User: What is the target, and where does the antibody meet it?

Expert: It is the general stress protein CsbD from Pseudomonas, possibly just one domain of it. The site is mostly helical, with additions from loops and the amino terminus. All structures and binding effects here are computational estimates that only experiments could confirm.

User: Here is the target sequence: MISFGAPVRKGQWLQQIAAAKATWGKLSEVELRQCQGHAPTLAGMVRQCYAISHEAAEKQVDRFFDKYCV

And the starting antibody Fv: VH: QVQLPESGPRLVKPSETLSLTCSVSGESISNGYSFWTWIRQHPGKGLEWIGNILFTGRAAYSPSLKTRLTISIDTSKNQFYLRLNSATAADTAVYYCARTLYIYDDDYSYYLIIDVWGQGTTVTVSS VL: DIVMTQSPLSLPVTPGEPASISCRSSQSLLDSKGRSFLDWYLQKPGQSPQLLIYLASNRASGVPDRFSGSGSGTYFTLKISRVEAEDVGVYYCMQNSHLPRTFGQGTKVEIK

Modelled complex:
């Protein structure tokens, strides 16, 4: 069975939408809310929107969650 | 089980628009972690990734097709779509819809794979 | 775009014997954690492609032990230790390090 990852931290994520928008200005606020704090989905969105490597997107998302959603 | 049947016209005239539908069954297209994908296979050539779309409506496109390509989604119908304008004979291919989603493993927590493919539909661009 | 080059393009095999397919990328697929973003797909006759190996060496669910993947960086190998008749089809490597995702040309494996 394919795992979808860690539980979503929806409450903390919604408090950090302004910071997420400032970090990833090319993503819309609606899209950021819709990912519901699911880090792998956000990394996939960042990877595609910014045309960066898998690892680069993963690192950006991990750093954001470490800073704002601990 | 997730199934991804493709549908649409099988014969397209040059300069016209190639339009295909993928009907998703067995799960919601809005599951928040799937990247709904189009891939094509050329006669005598290999596979080519065309692009994908997330349930938010944000699409990513292969640079070689970007100027002619639109991928769209209708979450209420559980469907996503391919539209390729100004078709040429080079667009003759078998077209697959597919699901790209995450796997989680000790060392692979954010890795995306293409785990489900449709049966494919052949589109011929010819006079 | 990252160019993926497979060899050979055609591989006639005898059942019971080993088979090997190589894949080379135009740039490294290796990340700082030691992961190589290379997947293998098999398309059996009349079927859609299916995932065999992900991240260079991990067998997908339900894939027999006779399939193994190896390699790192720019050079990768898929091996079938003892080919069975059901293993015929076209094998593709795909890089998933950078967009667009790109495939090798395919290796057609067929019975002699």
């Amino acid at each position: 069975m394919i795992s979808f990852g860690a539980p979503v931290r929806k409450g903390q994520w919604l408090q950090q939408i302004a910071a997420a928008k400032a970090t990833w200005g090319k993503l819309s606020e609606v899209e950021l809310r819709q990912c519901q704090g699911h880090a792998p989905t956000l990394a996939g969105m960042v990877r595609q929107c910014y045309a960066i490597s898998h690892e680069a997107a993963e690192k950006q998302v991990d750093r954001f969650f470490d800073k704002y959603c601990v | 089980q997730v199934q991804l049947p493709e549908s649409g016209p099988r014969l397209v005239k040059p300069s016209e628009t190639l339009s295909l539908t993928c009907s998703v069954s067995g799960e919601s297209i809005s599951n928040g972690y799937s990247f709904w994908t189009w891939i094509r296979q050329h006669p005598g050539k290999g596979l080519e990734w065309i692009g994908n779309i997330l349930f938010t409506g944000r699409a990513a496109y292969s640079p070689s097709l970007k100027t002619r390509l639109t991928i769209s989604i209708d979450t209420s119908k559980n469907q996503f779509y391919l539209r390729l304008n100004s078709a040429t004979a080079a667009d003759t291919a078998v077209y697959y819809c597919a699901r790209t989603l995450y796997i989680y493993d000790d060392d692979y927590s954010y890795y995306l794979i293409i785990d489900v493919w449709g049966q494919g539909t052949t589109v011929t661009v010819s006079s | 775009d990252i160019v993926m080059t497979q060899s050979p393009l055609s591989l006639p095999v005898t059942p019971g014997e080993p088979a090997s397919i190589s894949c080379r990328s135009s740039q490294s697929l290796l990340d700082s954690k030691g992961r190589s973003f290379l997947d293998w797909y098999l398309q059996k006759p009349g079927q859609s492609p299916q995932l065999l190996i992900y991240l260079a060496s991990n067998r997908a669910s339900g894939v027999p032990d006779r399939f193994s993947g190896s390699g790192s960086g720019t050079y990768f190998t898929l091996k079938i230790s003892r080919v069975e008749a059901e293993d015929v089809g076209v094998y593709y490597c795909m890089q998933n390090s950078h967009l667009p995702r790109t495939f090798g040309q395919g290796t057609k494996v067929e019975i002699k």

How should I read the positions?

Expert: Numbering runs sequentially along each chain. Antibody residues are marked heavy or light, and unmarked residues are the target's. Each step makes one mutation in the working design, the best so far, and only improvements are kept.

User: What does heavy N52G do? This CDR-H2 asparagine hydrogen-bonds to Q48.

Expert: Predicted affinity decreases sharply, and the complex has no reliable pose. Glycine cannot supply that side-chain bond and may also make the loop too flexible.

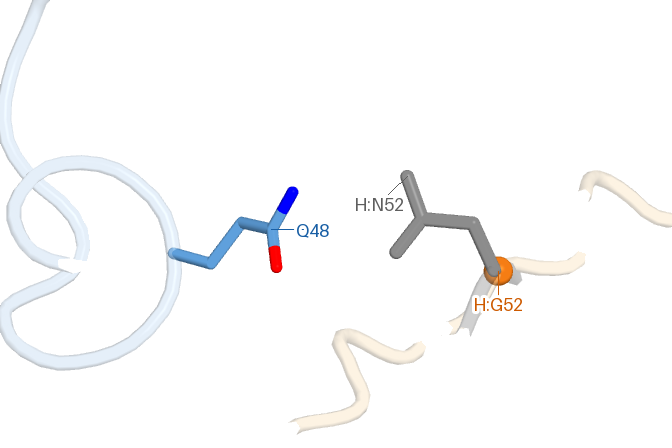
Heavy N52G beside Q48, with the old side chain in gray, the new one in orange and the target's residues in blue. Throughout, dashed lines are the polar contacts of just the one model drawn; a bond that most other predictions lack is treated as absent in the text.

User: Heavy Y110 in CDR-H3 lies against A39, P40 and E58, hydrogen-bonds to D62, and bonds to H54 through its backbone. What about Y110R?

Expert: The modelled interaction gets weaker, and the binding position becomes uncertain. Arginine seems a natural partner for the nearby acids, but probably cannot replace the ring's flat packing surface.

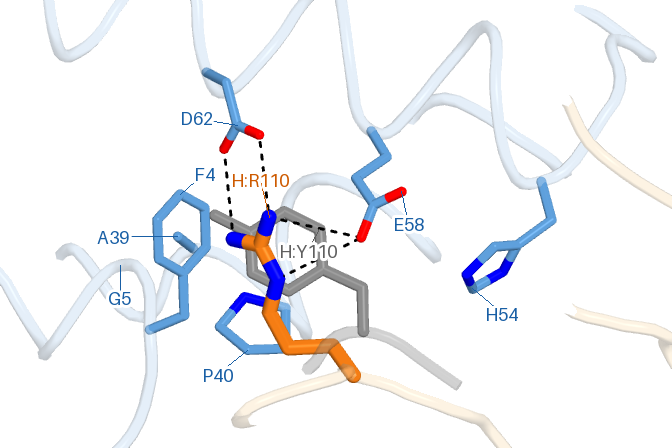
Heavy Y110R with F4, G5, A39, P40, H54, E58 and D62.

User: And heavy F35R, where the CDR-H1 phenylalanine rests on G44 and Q48?

Expert: There is a large decrease in predicted affinity, with no dependable pose. A long, positive side chain may be hard to bury against this helix, especially near R47.

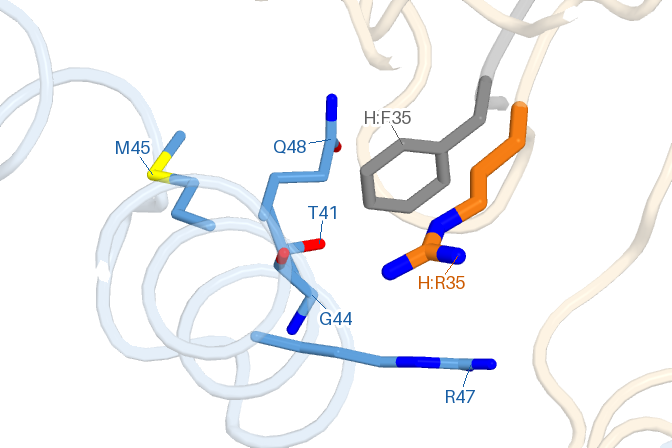
Heavy F35R with T41, G44, M45, R47 and Q48.

User: Light D31 in CDR-L1 touches E55 and sits near the matching negative charges of E55 and E58. How does D31N fare?

Expert: Predicted affinity decreases, and no clear pose emerges. Removing a repulsion would ordinarily help, so the contacts don't explain this. The aspartate may support its own loop's shape.

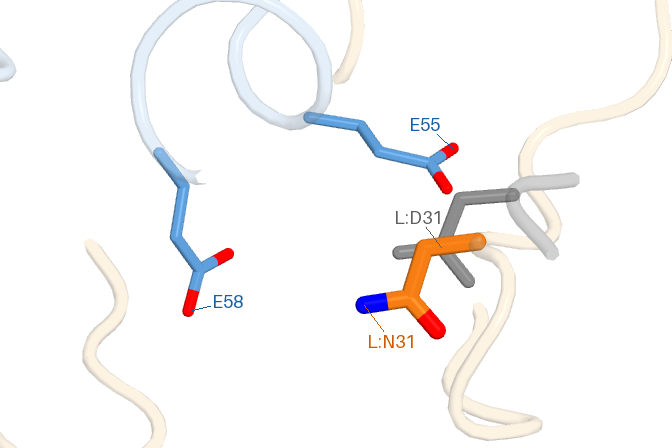
Light D31N with E55 and E58.

User: Heavy R58 in CDR-H2 forms a salt bridge with E31, bonds to the K26 backbone, and presses on L27, E31 and C49. What happens with R58K?

Expert: The modelled interaction gets much weaker, leaving the arrangement unresolved. Lysine keeps the charge, so arginine's reach and broad, hydrogen-bonding tip probably matter.

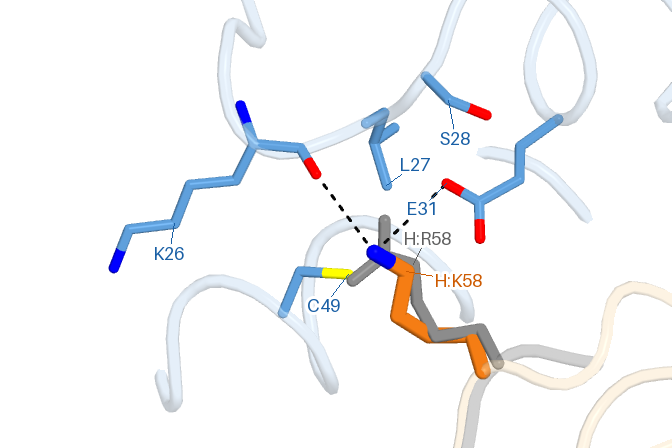
Heavy R58K with K26, L27, S28, E31 and C49.

User: Back at heavy F35, against G44 and Q48, what does F35G do?

Expert: Predicted affinity barely moves. The glycine makes no lasting contact, but heavy L54 picks up G44 and Q48, and the heavy G32 backbone bonds to H38. Heavy R58 and heavy Y102 lose some contacts. Neighbours can apparently make up for a missing ring here, though they cannot accommodate arginine.

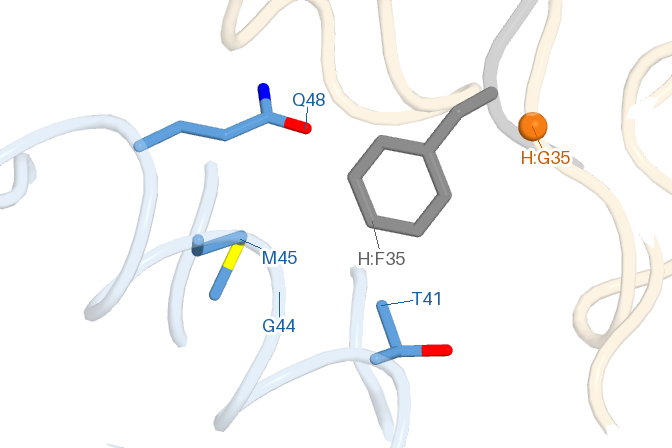
Heavy F35G with T41, G44, M45 and Q48.

User: Heavy F55 in CDR-H2 leans on Q34. What about F55Y?

Expert: The modelled interaction stays about the same. Tyrosine keeps the packing and adds a hydrogen bond to the Q34 backbone, while heavy Y33 loses F4. The new bond may merely replace one to water.

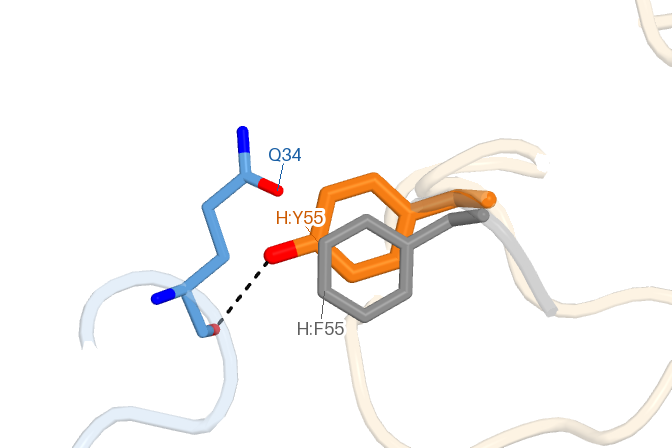
Heavy F55Y with Q34.

User: Heavy Y102 in CDR-H3 covers P40, T41 and G44 and bonds to the backbones of P40 and G44. How does Y102E do?

Expert: Predicted affinity decreases steeply, and the antibody finds no convincing placement. Glutamate's length may put its charge against backbone carbonyls, which are poor partners for an acid.

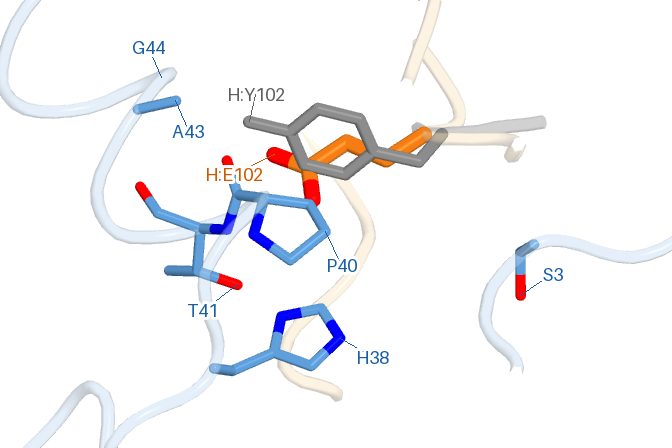
Heavy Y102E with S3, H38, P40, T41, A43 and G44.

User: What of heavy Y104W? That CDR-H3 tyrosine contacts F4, G5 and P40.

Expert: It leaves predicted affinity essentially unchanged. Tryptophan keeps only P40, which suggests the tyrosine's contacts with the amino terminus contribute little.

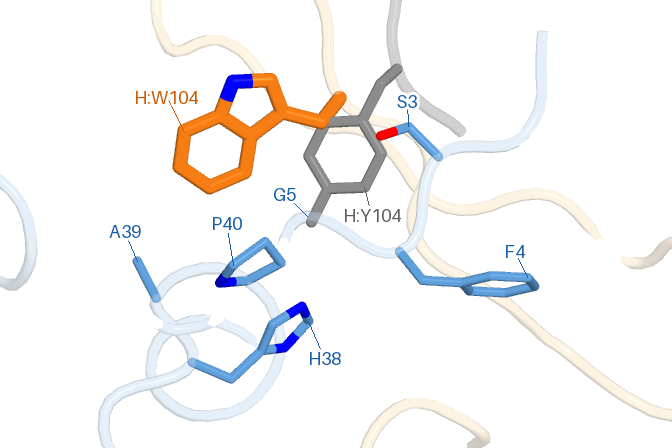
Heavy Y104W with S3, F4, G5, H38, A39 and P40.

User: Suppose heavy Y102, with its contacts at P40, T41 and G44, is changed by Y102D instead?

Expert: The modelled interaction holds roughly steady. Aspartate touches only P40. Heavy Y110 gains V61, while heavy Y33 loses F4 and heavy I103 loses I2. So the ring looks dispensable, and the shorter acid may keep its charge out of the spot that glutamate reaches.

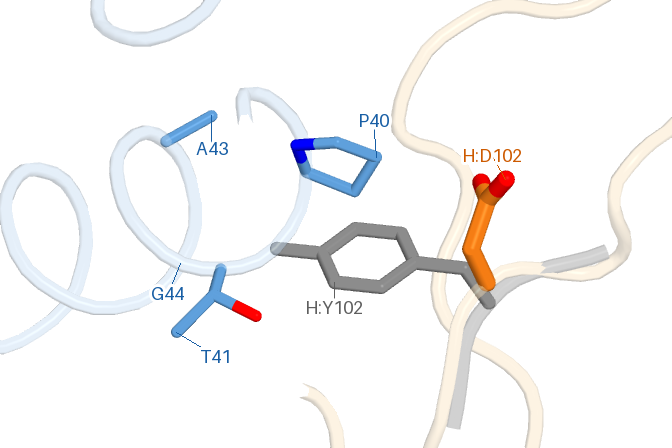
Heavy Y102D with P40, T41, A43 and G44.

User: Light R35 in CDR-L1 makes a salt bridge with E58. What does R35I do?

Expert: The modelled interaction gets weaker, without a trustworthy pose. Isoleucine cannot pair with an acid, which is the likely cost. The working design is still the starting antibody.

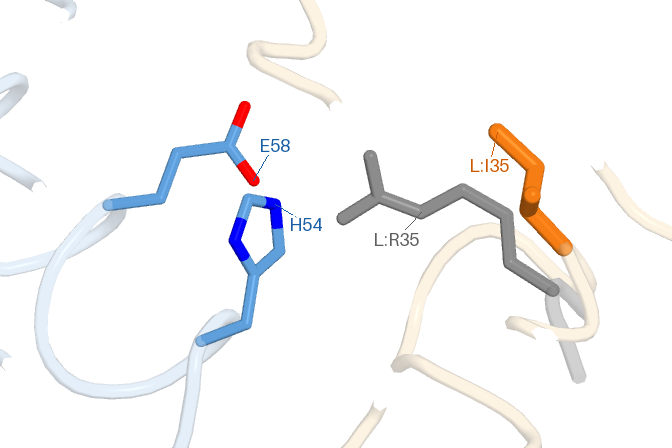
Light R35I with H54 and E58.

User: Heavy N31 in CDR-H1 has no consistent contact with the target. What about N31S?

Expert: Predicted affinity increases, and the mutation joins the working design. Serine makes no regular contact either, but heavy Y33 moves from F4 to C35 and T41, heavy Y110 gains F4, and heavy I103 loses I2. The benefit is presumably indirect, perhaps through the way CDR-H1 settles.

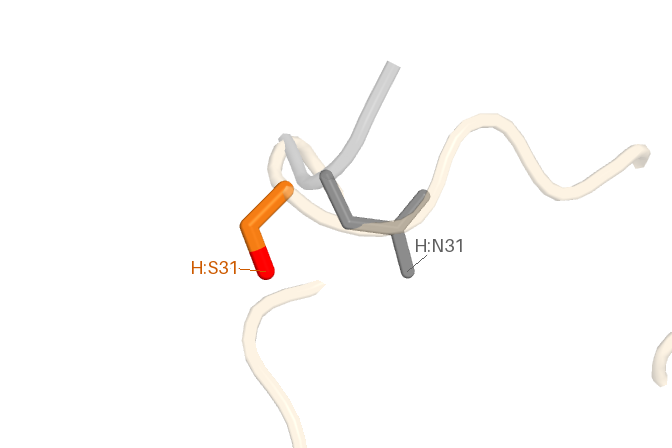
Heavy N31S, with no target residue close enough to be drawn.

User: Heavy Y104 now touches just F4. How does Y104E fare?

Expert: The modelled interaction gets stronger, so this is carried forward too. The glutamate has no stable target contact at this step. Heavy Y102 gains H38 but loses its bonds to the P40 and G44 backbones, heavy Y110 gains V61, and heavy Y33 loses C35. These shifts offer no clear explanation, though an exposed position may suit a charged side chain better than either aromatic ring.

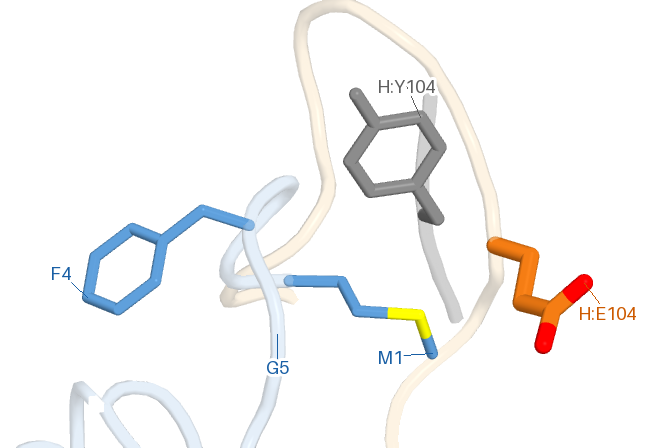
Heavy Y104E with M1, F4 and G5.

User: Heavy L112 in CDR-H3 only grazes G44. What happens with L112D?

Expert: This increases predicted affinity and enters the working design. The aspartate forms a salt bridge with R47, the likeliest source of the gain, since R47 also lies near the positive light R101. Elsewhere, the heavy S30 backbone bonds to Q34, heavy Y33 regains F4 and heavy F35 reaches M45, while CDR-H2 gives up some packing on E31, Q34 and T41.

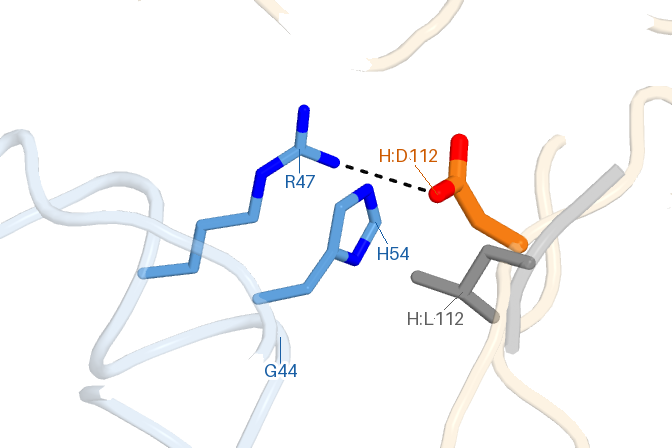
Heavy L112D with G44, R47 and H54.

User: Heavy Y110 now lies against A39, P40, A43 and E58, with hydrogen bonds to E58 and D62. What does Y110R do in this background?

Expert: The modelled interaction gets far weaker. Arginine does form salt bridges with E58 and D62, and it keeps A39 and P40, but it loses A43. The bond from heavy S30 to Q34 also goes, as do contacts with V30 and I2, and light D31 comes near the like-charged E58. Both attempts suggest that the tyrosine's fit is worth more than added charge.

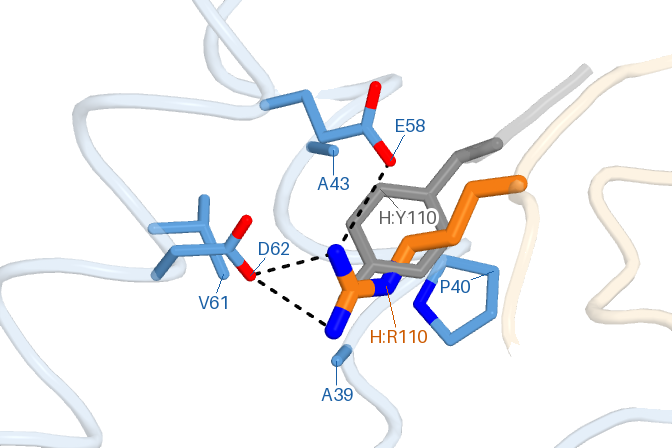
Heavy Y110R with A39, P40, A43, E58, V61 and D62.

User: Light K33 in CDR-L1 also forms a salt bridge with E58. What about K33Y?

Expert: A decrease in predicted affinity follows. Tyrosine rests on K59 instead, and heavy-chain contacts reshuffle, gaining at C35, E31 and H54 but losing at Q34, I2 and S3. As with light R35, E58 seems to prefer a positive partner from this loop.

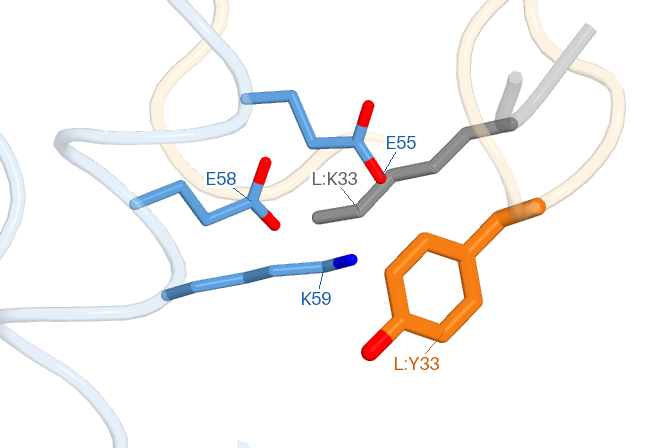
Light K33Y with E55, E58 and K59.

User: And light A60F, at a CDR-L2 position with no persistent target contact?

Expert: The modelled interaction gets weaker. Phenylalanine finds no lasting contact either. Heavy S30, heavy F55 and heavy E104 lose contacts with Q34, V30 and S3, while heavy T56 and heavy R58 gain some packing. The added bulk may nudge nearby loops, but the cause is unclear.

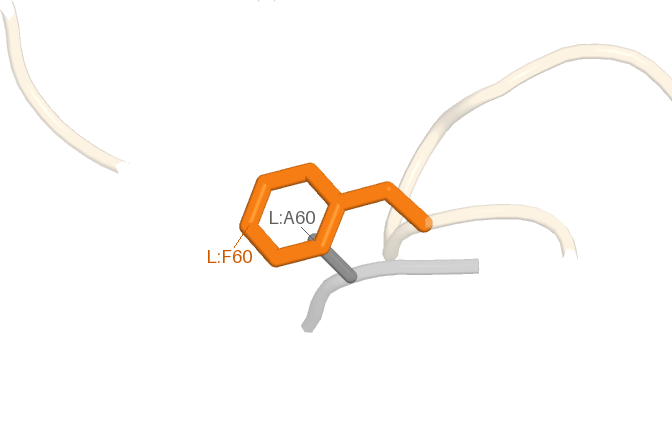
Light A60F, with no target residue near enough to be drawn.

User: Light S97 in CDR-L3 now just brushes R47. What does S97A do?

Expert: Predicted affinity is about the same, so the serine stays. Alanine lightly touches R47 and H54, suggesting that the hydroxyl adds little.

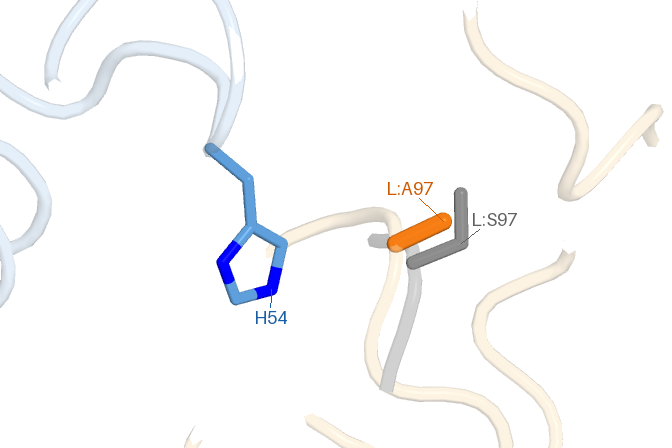
Light S97A with H54.

User: Which design comes out best overall?

Expert: The one carrying heavy N31S, Y104E and L112D, with the light chain unchanged. Its predicted affinity is far higher than the starting antibody's, and its interface is modelled with confidence.

Its sequences are: VH: QVQLPESGPRLVKPSETLSLTCSVSGESISSGYSFWTWIRQHPGKGLEWIGNILFTGRAAYSPSLKTRLTISIDTSKNQFYLRLNSATAADTAVYYCARTLYIEDDDYSYYDIIDVWGQGTTVTVSS VL: DIVMTQSPLSLPVTPGEPASISCRSSQSLLDSKGRSFLDWYLQKPGQSPQLLIYLASNRASGVPDRFSGSGSGTYFTLKISRVEAEDVGVYYCMQNSHLPRTFGQGTKVEIK

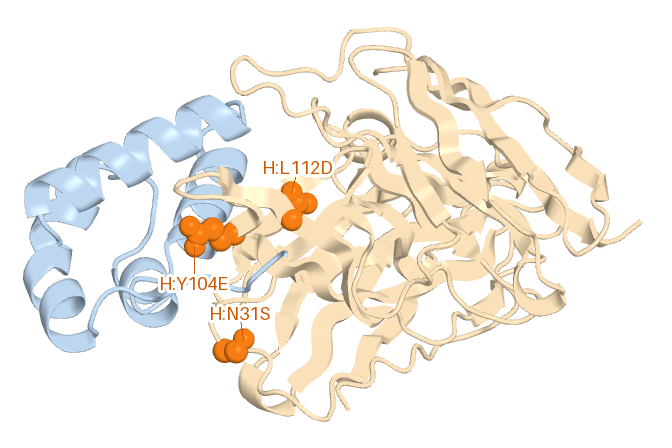
The whole final complex, with the target in pale blue, the antibody in pale orange and the side chains that differ from the start as orange spheres.

User: What does this target want from a binder?

Expert: The predictions favor specific polar partners along its helices. These are asparagine at heavy 52 for Q48, arginine at heavy 58 for E31 and the K26 backbone, aspartate at heavy 112 for R47, and the positive light K33 and light R35 for E58. They also favor tyrosine at heavy 110, covering A39, P40 and A43 while bonding to D62.

Away from those anchors, the predictions prefer serine at heavy 31 and glutamate at heavy 104, probably for indirect reasons, and they favor keeping light D31 despite its acidic neighbours. Glycine at heavy 35, tyrosine at heavy 55, aspartate at heavy 102 and alanine at light 97 are each tolerated in the designs where they appear, without a predicted gain.

The predictions argue against arginine at heavy 35 or heavy 110, glutamate at heavy 102, a bulky ring at light 60, and even the conservative lysine at heavy 58. Charge appears to help this interface only where the side chain's length and shape also fit.